Designing a minibinder against a bacterial YCII-related domain-containing protein

Our starting design is a helical minibinder of 87 residues that lays its third and fourth helices against the target, a bacterial YCII-related domain-containing protein.

The target sequence, possibly one domain of that protein: MSVFALHYTYGGPPELLAEHRPAHRAFLRELHERGVNLASGPLGDDAALVVLEAADAAEVERLIQDDPLVVHGVVTEHTVREWSVTIGAVGGA

The starting design: PDVEEIYRIAKRYFEEMERNIYDEEALERILERMERELEERGVDAAGYVIYLRSVLEEFREGEIERREALSDLARGARMMVRQAEAQ

Modelled complex:
């Protein structure tokens, strides 16, 4: 298992984000309860950072297909990068 | 539209919403005034008002805490100013 930085960029009208954000929070909360979403939150005004534990980047790509913000086109771009924590801790560790 | 004026309007209404965050009737009047004032200046604020109302509803229902609600309100204000800048 490795740690990944998932970066979302939001697009589209603000009401579309507002419509789907509650379900998106529930999706991320469920992943957090499973120990998959280690930490997540807004990044600036039109983006989000989600720090995930997964076997590989492909698993991260599969997981986000169920994210309401991805499903409904609010996320217009995303990147997945492996992240090695060498100083400090994220999540419970 | 005059971006600096739009910024001042957005900042003023954010501060009004913050001061009245527990007063649903005041918040609705604030949103209505803000939409009207922005539209008078050529800004289509309808989507922004929907966004803000959704944040306030989530806060009222206990889905998000006050700090997150204020952060989301401020983000909405900045998104609107950025849209005006792009015109």
């Amino acid at each position: 298992m490795s740690v990944f930085a998932l970066h979302y960029t939001y697009g589209g009208p603000p009401e579309l984000l507002a419509e789907h954000r509650p379900a998106h929070r529930a999706f991320l909360r469920e992943l957090h309860e499973r120990g998959v979403n280690l930490a997540s939150g807004p990044l600036g005004d039109d983006a989000a950072l989600v720090v995930l534990e997964a076997a590989d980047a492909a698993e991260v790509e599969r997981l986000i297909q169920d994210d309401p913000l991805v499903v409904h086109g609010v996320v217009t771009e995303h990147t997945v990068r492996e992240w090695s924590v060498t100083i400090g801790a994220v999540g419970g560790a | 539209p005059d971006v600096e004026e739009i910024y001042r309007i957005a900042k003023r209404y954010f501060e009004e919403m913050e001061r009245n965050i527990y007063d649903e009737e005041a918040l609705e009047r604030i949103l209505e005034r803000m939409e009207r004032e922005l539209e008078e200046r050529g800004v289509d604020a309808a989507g922004y008002v929907i966004y803000l109302r959704s944040v306030l509803e989530e806060f009222r229902e206990g889905e998000i805490e006050r700090r997150e609600a204020l952060s989301d309100l401020a983000r909405g204000a900045r998104m609107m100013v950025r849209q005006a800048e792009a015109q």

Every structure and binding effect here is predicted by computer, not measured.

On binder helix 3, Y51 rests against the target's P14, L17, A18 and R21. The binder's acidic E58, E68 and D72 pair with target R25, and D72 also with R21. On binder helix 4, R75, R78 and R82 gather around target D45. Each design makes substitutions in the best design so far.

Is the binder predicted to bind better with Y to F at position 51? Result: No, about the same. The ring keeps its four target neighbours but loses the hydrogen bond to R21. The hydroxyl seems dispensable, although salt bridges gained elsewhere may compensate. We keep tyrosine.

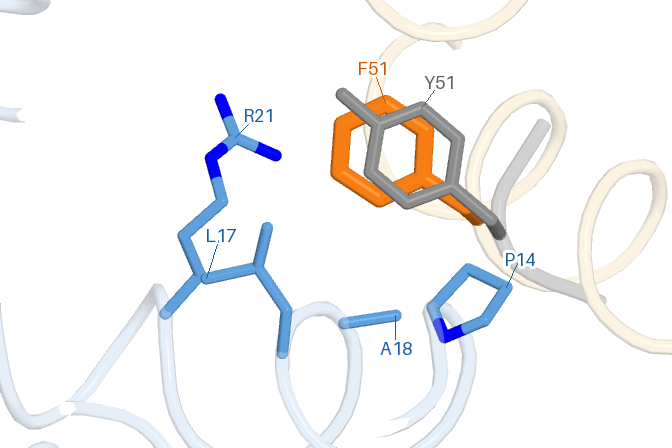
Y to F at position 51, with the old side chain gray, the new one orange, and target P14, L17, A18 and R21 blue. In every panel, a dashed line is a polar contact in that particular model; the discussion ignores those that don't recur across predictions.

Would you expect M to D at position 79 to help the binder engage the target? Result: No, it should hinder engagement severely. This helix 4 methionine only grazes target P14 and D45, yet aspartate leaves no reliable bound arrangement. A charge may be unwelcome between a nonpolar ring and another acid.

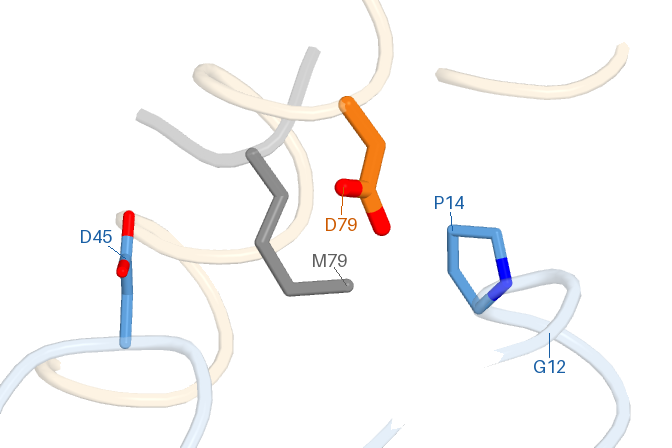
M to D at position 79, near target G12, P14 and D45.

Good or bad for predicted binding: G to D at position 47, R to A at position 75 and R to E at position 82? Result: Very bad. Binder G47 only brushes the target, but both arginines contact its D45, and the variant cannot be placed with confidence. Removing positive charge and adding acids probably suits this acidic patch poorly, though we cannot blame any one substitution.

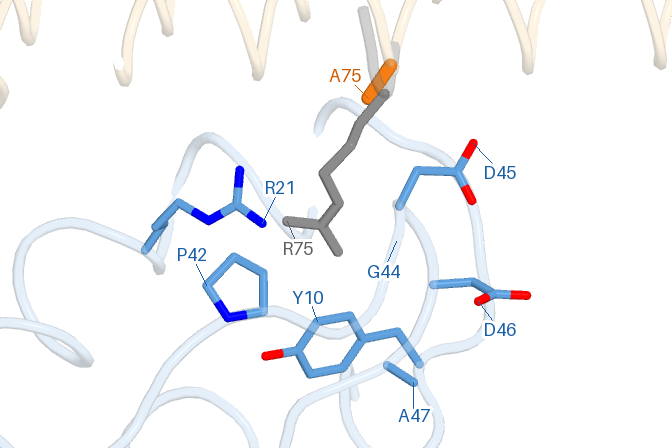
R to A at position 75, near target R21, P42, G44 and D45.

Does predicted binding survive G to W at position 47, S to L at position 54 and I to D at position 64 intact? Result: No, it weakens sharply. Beforehand, binder S54 hydrogen bonds to the backbone of target A18, and I64, in a loop, leans on target R25. Afterwards no convincing complex emerges, perhaps through crowding along helix 3 or lost loop packing.

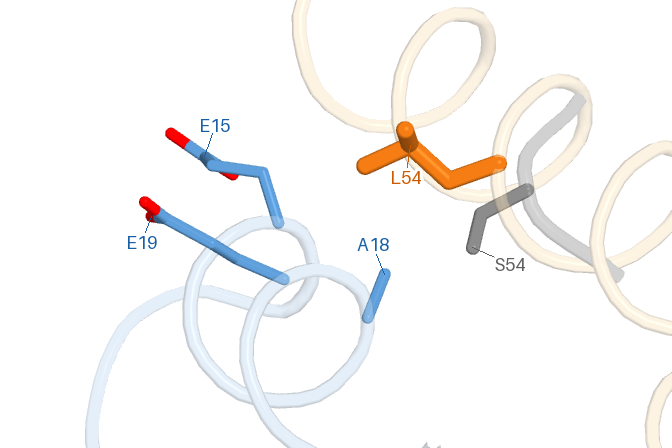
S to L at position 54, overlaid on the earlier pose beside target E15, A18 and E19.

Does E to K at position 58 hurt predicted binding? Result: Yes, badly. The helix 3 glutamate touches target P22 and forms a salt bridge with R25, whereas the lysine variant has no dependable placement. Repulsion from that arginine is the likely cause.

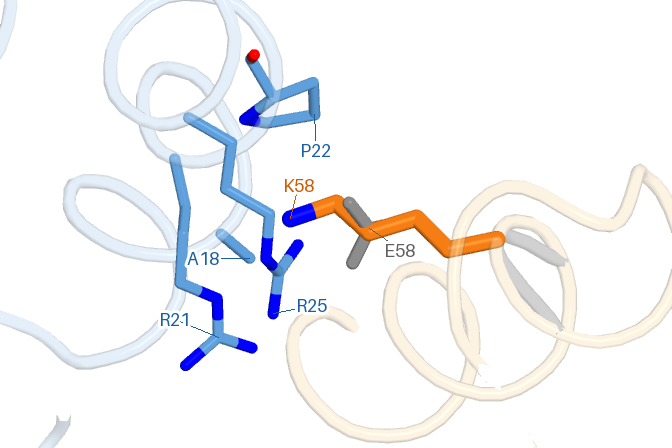
E to K at position 58, overlaid on the earlier pose beside target R21, P22 and R25.

Is the binder predicted to bind better with E to D at position 58? Result: Yes, better. The shorter acid gives up target P22 but bridges both R21 and R25, while binder R75 gains contact with target Y10. The same charge with less reach apparently fits better. We carry D58 forward.

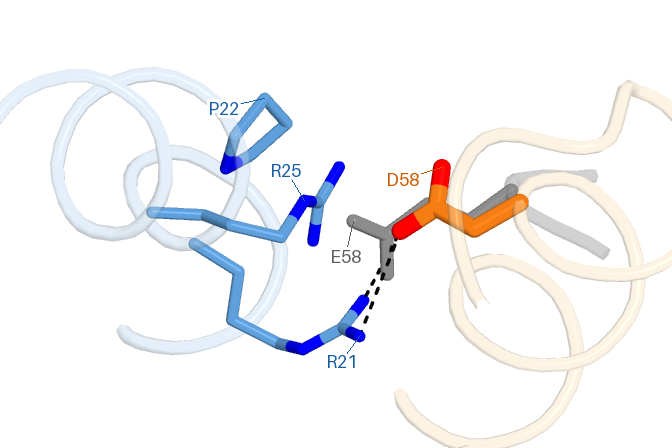
E to D at position 58, near target R21, P22 and R25.

Would you expect Q to W at position 83 to help engagement? Result: No, it should hinder it. Glutamine, late in helix 4, has no lasting target contact, while tryptophan lies against target G12, P13 and P14. Meanwhile binder Y48 loses target P14, and binder Y51 loses target R21, which may outweigh the gain.

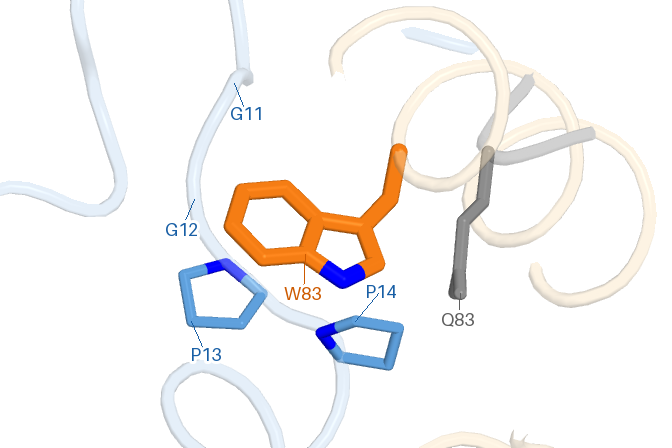
Q to W at position 83, with the old binder overlaid on the new pose beside target G12, P13 and P14.

Good or bad for predicted binding: R to D at position 75? Result: Very bad. Arginine reaches target Y10, P42 and D45 and hydrogen bonds to the target backbone at A47. With aspartate, the binder's position becomes uncertain. A short acid presumably cannot span that surface and repels D45.

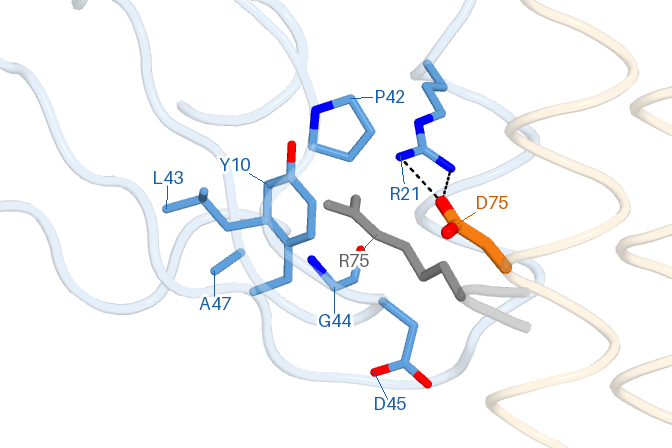
R to D at position 75, near target Y10, P42, D45 and A47.

Does predicted binding survive D to Y at position 58 intact? Result: No, it weakens greatly. The acid bridging target R21 and R25 becomes a bulky neutral ring, and no credible complex remains. Like lysine, tyrosine suggests that this position needs negative charge.

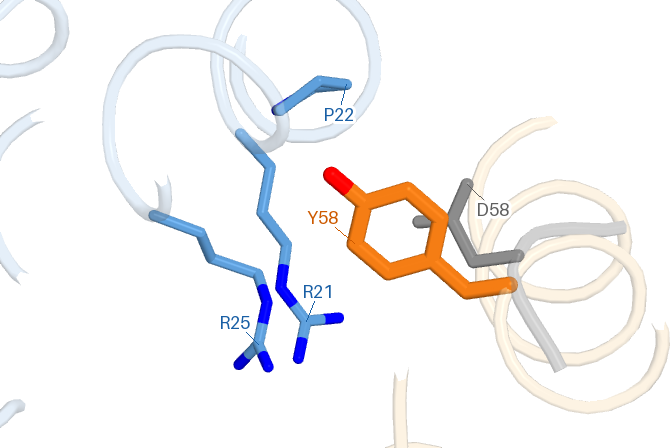
D to Y at position 58, near target R21, P22 and R25.

Does Y to R at position 51 hurt predicted binding? Result: Yes, severely. Without the ring against target P14, L17, A18 and R21, the binder finds no clear seat. Since phenylalanine is tolerated, this patch probably prefers an aromatic face to a positive charge beside R21.

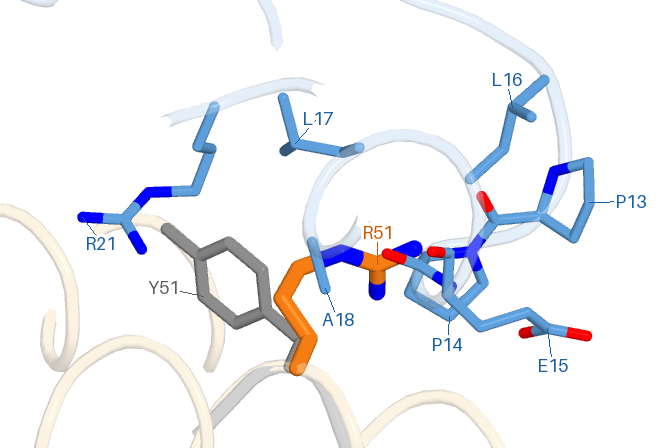
Y to R at position 51, overlaid on the earlier pose beside target P14, L17, A18 and R21.

Is binding predicted to improve with S to F at position 54, D to Y at position 58 and E to W at position 63? Result: No, it is far worse. Large rings replace a serine hydrogen bonded to target R21, the bridging aspartate, and a loop glutamate skimming target R25 and R29. No trustworthy arrangement results. Y58 is already damaging alone, so we learn little about the other two.

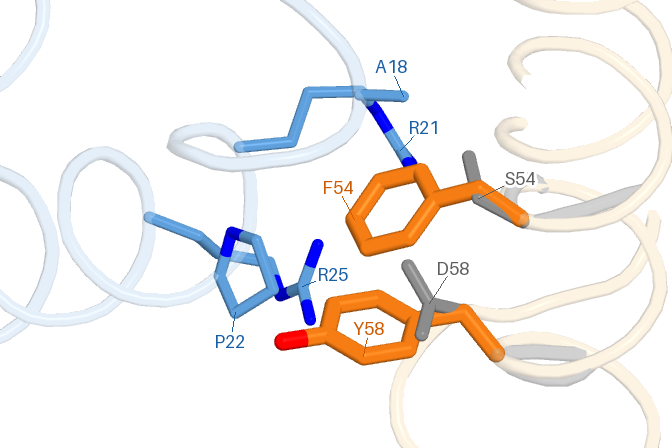
S to F at position 54 and D to Y at position 58, overlaid on the earlier pose beside target A18, R21 and R25.

Would you expect R to V at position 78, M to L at position 79 and Q to W at position 83 to help engagement? Result: Yes, they should help. V78 still touches target D45 but lacks arginine's hydrogen bond to the G44 backbone. Position 79 shifts from target L17 to D46, and W83 covers target G12, P13 and P14. Tryptophan alone is unfavorable, so its neighbours may accommodate it or offset its cost. All three are kept.

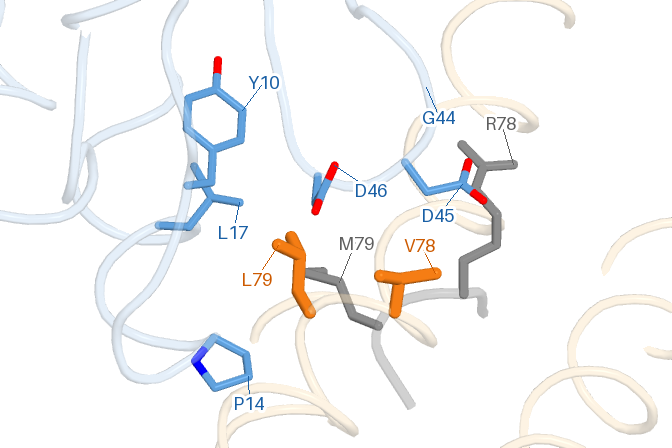
R to V at position 78 and M to L at position 79, near target L17, G44, D45 and D46.

Good or bad for predicted binding: E to L at position 15, I to F at position 50, R to Y at position 66 and A to R at position 74? Result: Good. F50 keeps isoleucine's contact with target E15 and adds A18. R74 forms a salt bridge with target D45, where alanine has no steady contact. Binder positions 15 and 66 have none before or after. The new contacts plausibly explain the gain, but no substitution is tested alone. All four go forward.

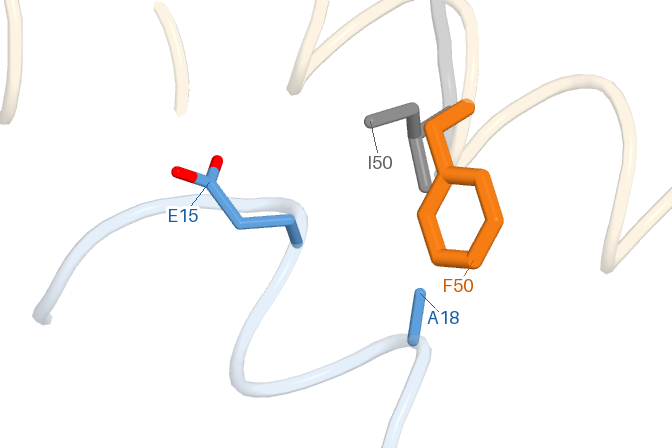
I to F at position 50, near target E15 and A18.

Does predicted binding survive F to L at position 59 intact? Result: Yes, and it improves greatly. Neither side chain at this helix 3 position holds on to the target, so direct contacts do not explain it. Elsewhere, binder E63 gains salt bridges with target R25 and R29, while D58 loses its bridge to target R21. Repacking within the binder may reposition the loop. We keep L59.

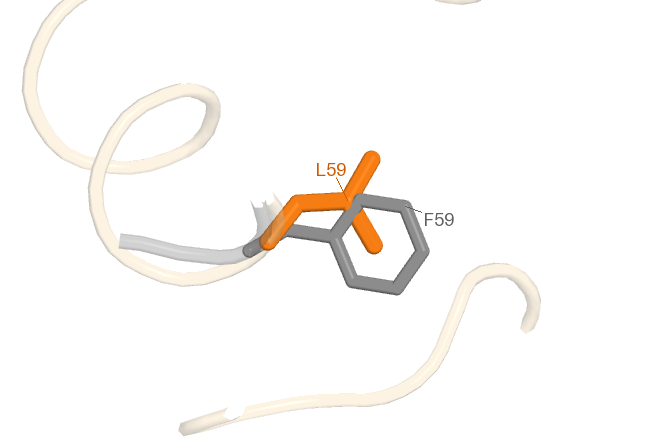
F to L at position 59, with no target residue close enough to draw.

Does D to Q at position 58 hurt predicted binding? Result: Yes, it hurts. The salt bridge with target R25 becomes a hydrogen bond. A neutral amide seems to replace only part of what the acid provides, so D58 stays.

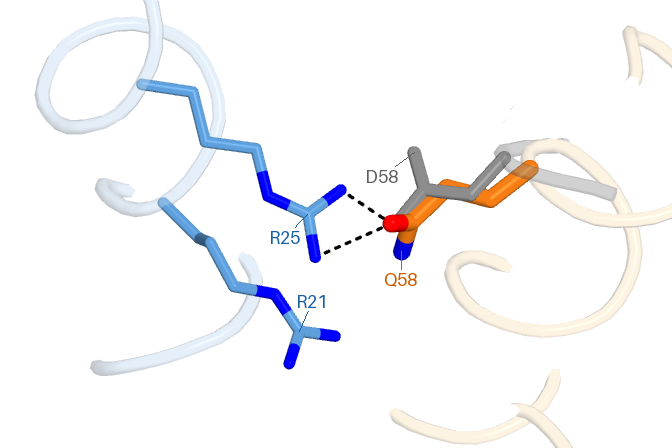
D to Q at position 58, near target R21 and R25.

Is the binder predicted to bind better with L to T at position 79? Result: No, far worse. Leucine now nestles against target Y10, P14 and L17, and the smaller, more polar threonine yields no settled complex. Together with the aspartate result, this suggests a need for a sizeable hydrophobic side chain.

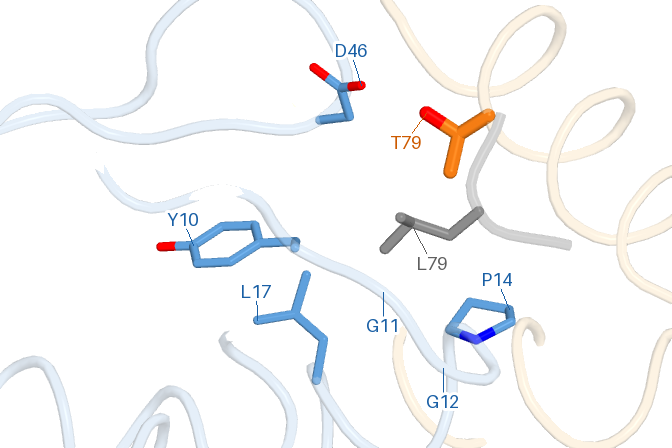
L to T at position 79, overlaid on the earlier pose beside target Y10, P14 and L17.

Would you expect D to E at position 72, R to Q at position 75 and W to L at position 83 to help engagement? Result: No, they should hinder it greatly. In the best design so far, D72 pairs with target R21, R75 meets target P42, G44 and D45, and W83 covers target G12 and P13. The variant cannot be reliably positioned. Losing R75 is a reasonable suspect, but the three effects cannot be separated.

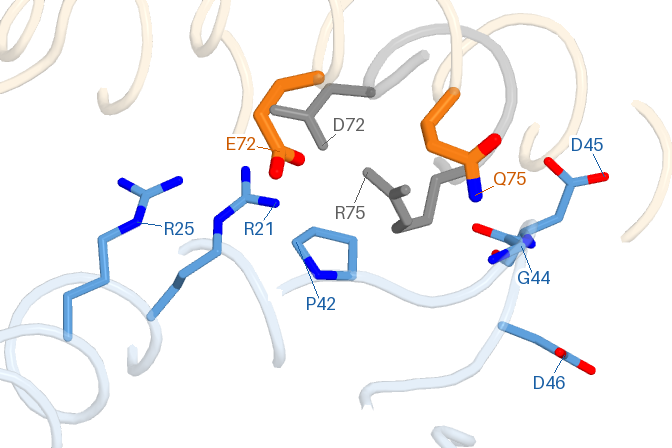
D to E at position 72 and R to Q at position 75, overlaid on the earlier pose beside target R21, P42, G44 and D45.

The best design overall is the one that introduces L59, and it is predicted to bind far better than the start, with a confidently modelled interface. It also carries L15, F50, D58, Y66, R74, V78, L79 and W83.

Its sequence: PDVEEIYRIAKRYFLEMERNIYDEEALERILERMERELEERGVDAAGYVFYLRSVLEDLREGEIEYREALSDLRRGAVLMVRWAEAQ

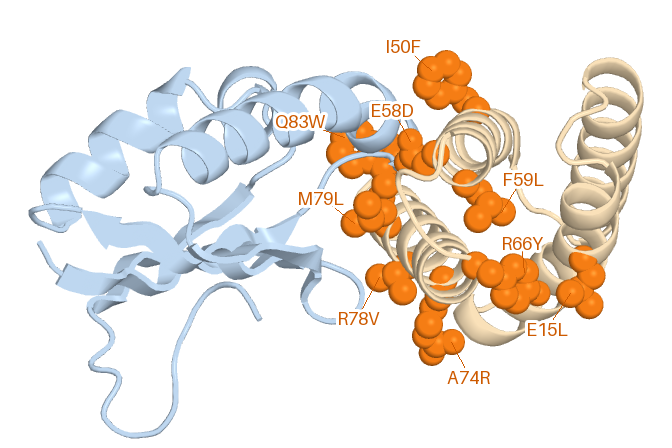
The whole final complex, with the target pale blue, the binder pale orange, and side chains that differ from the start as orange spheres.

What, then, does this target want? Along its surface from Y10 to A18, the predictions favor nonpolar packing: an aromatic ring at binder position 51 and a hydrophobic residue such as leucine at 79. Binder F50 and W83 extend that packing, though they succeed only in combinations. Facing target R21, R25 and R29, the predictions favor acids, most clearly aspartate at 58, accompanied by binder E63 and D72 and helped indirectly by leucine at 59. Facing the target stretch from P42 to D46, they favor arginine at 75, with binder R74 and R82 supplying salt bridges. They argue against removing or reversing the charge at 58, an acid at 75, arginine at 51, and small polar or acidic residues at 79.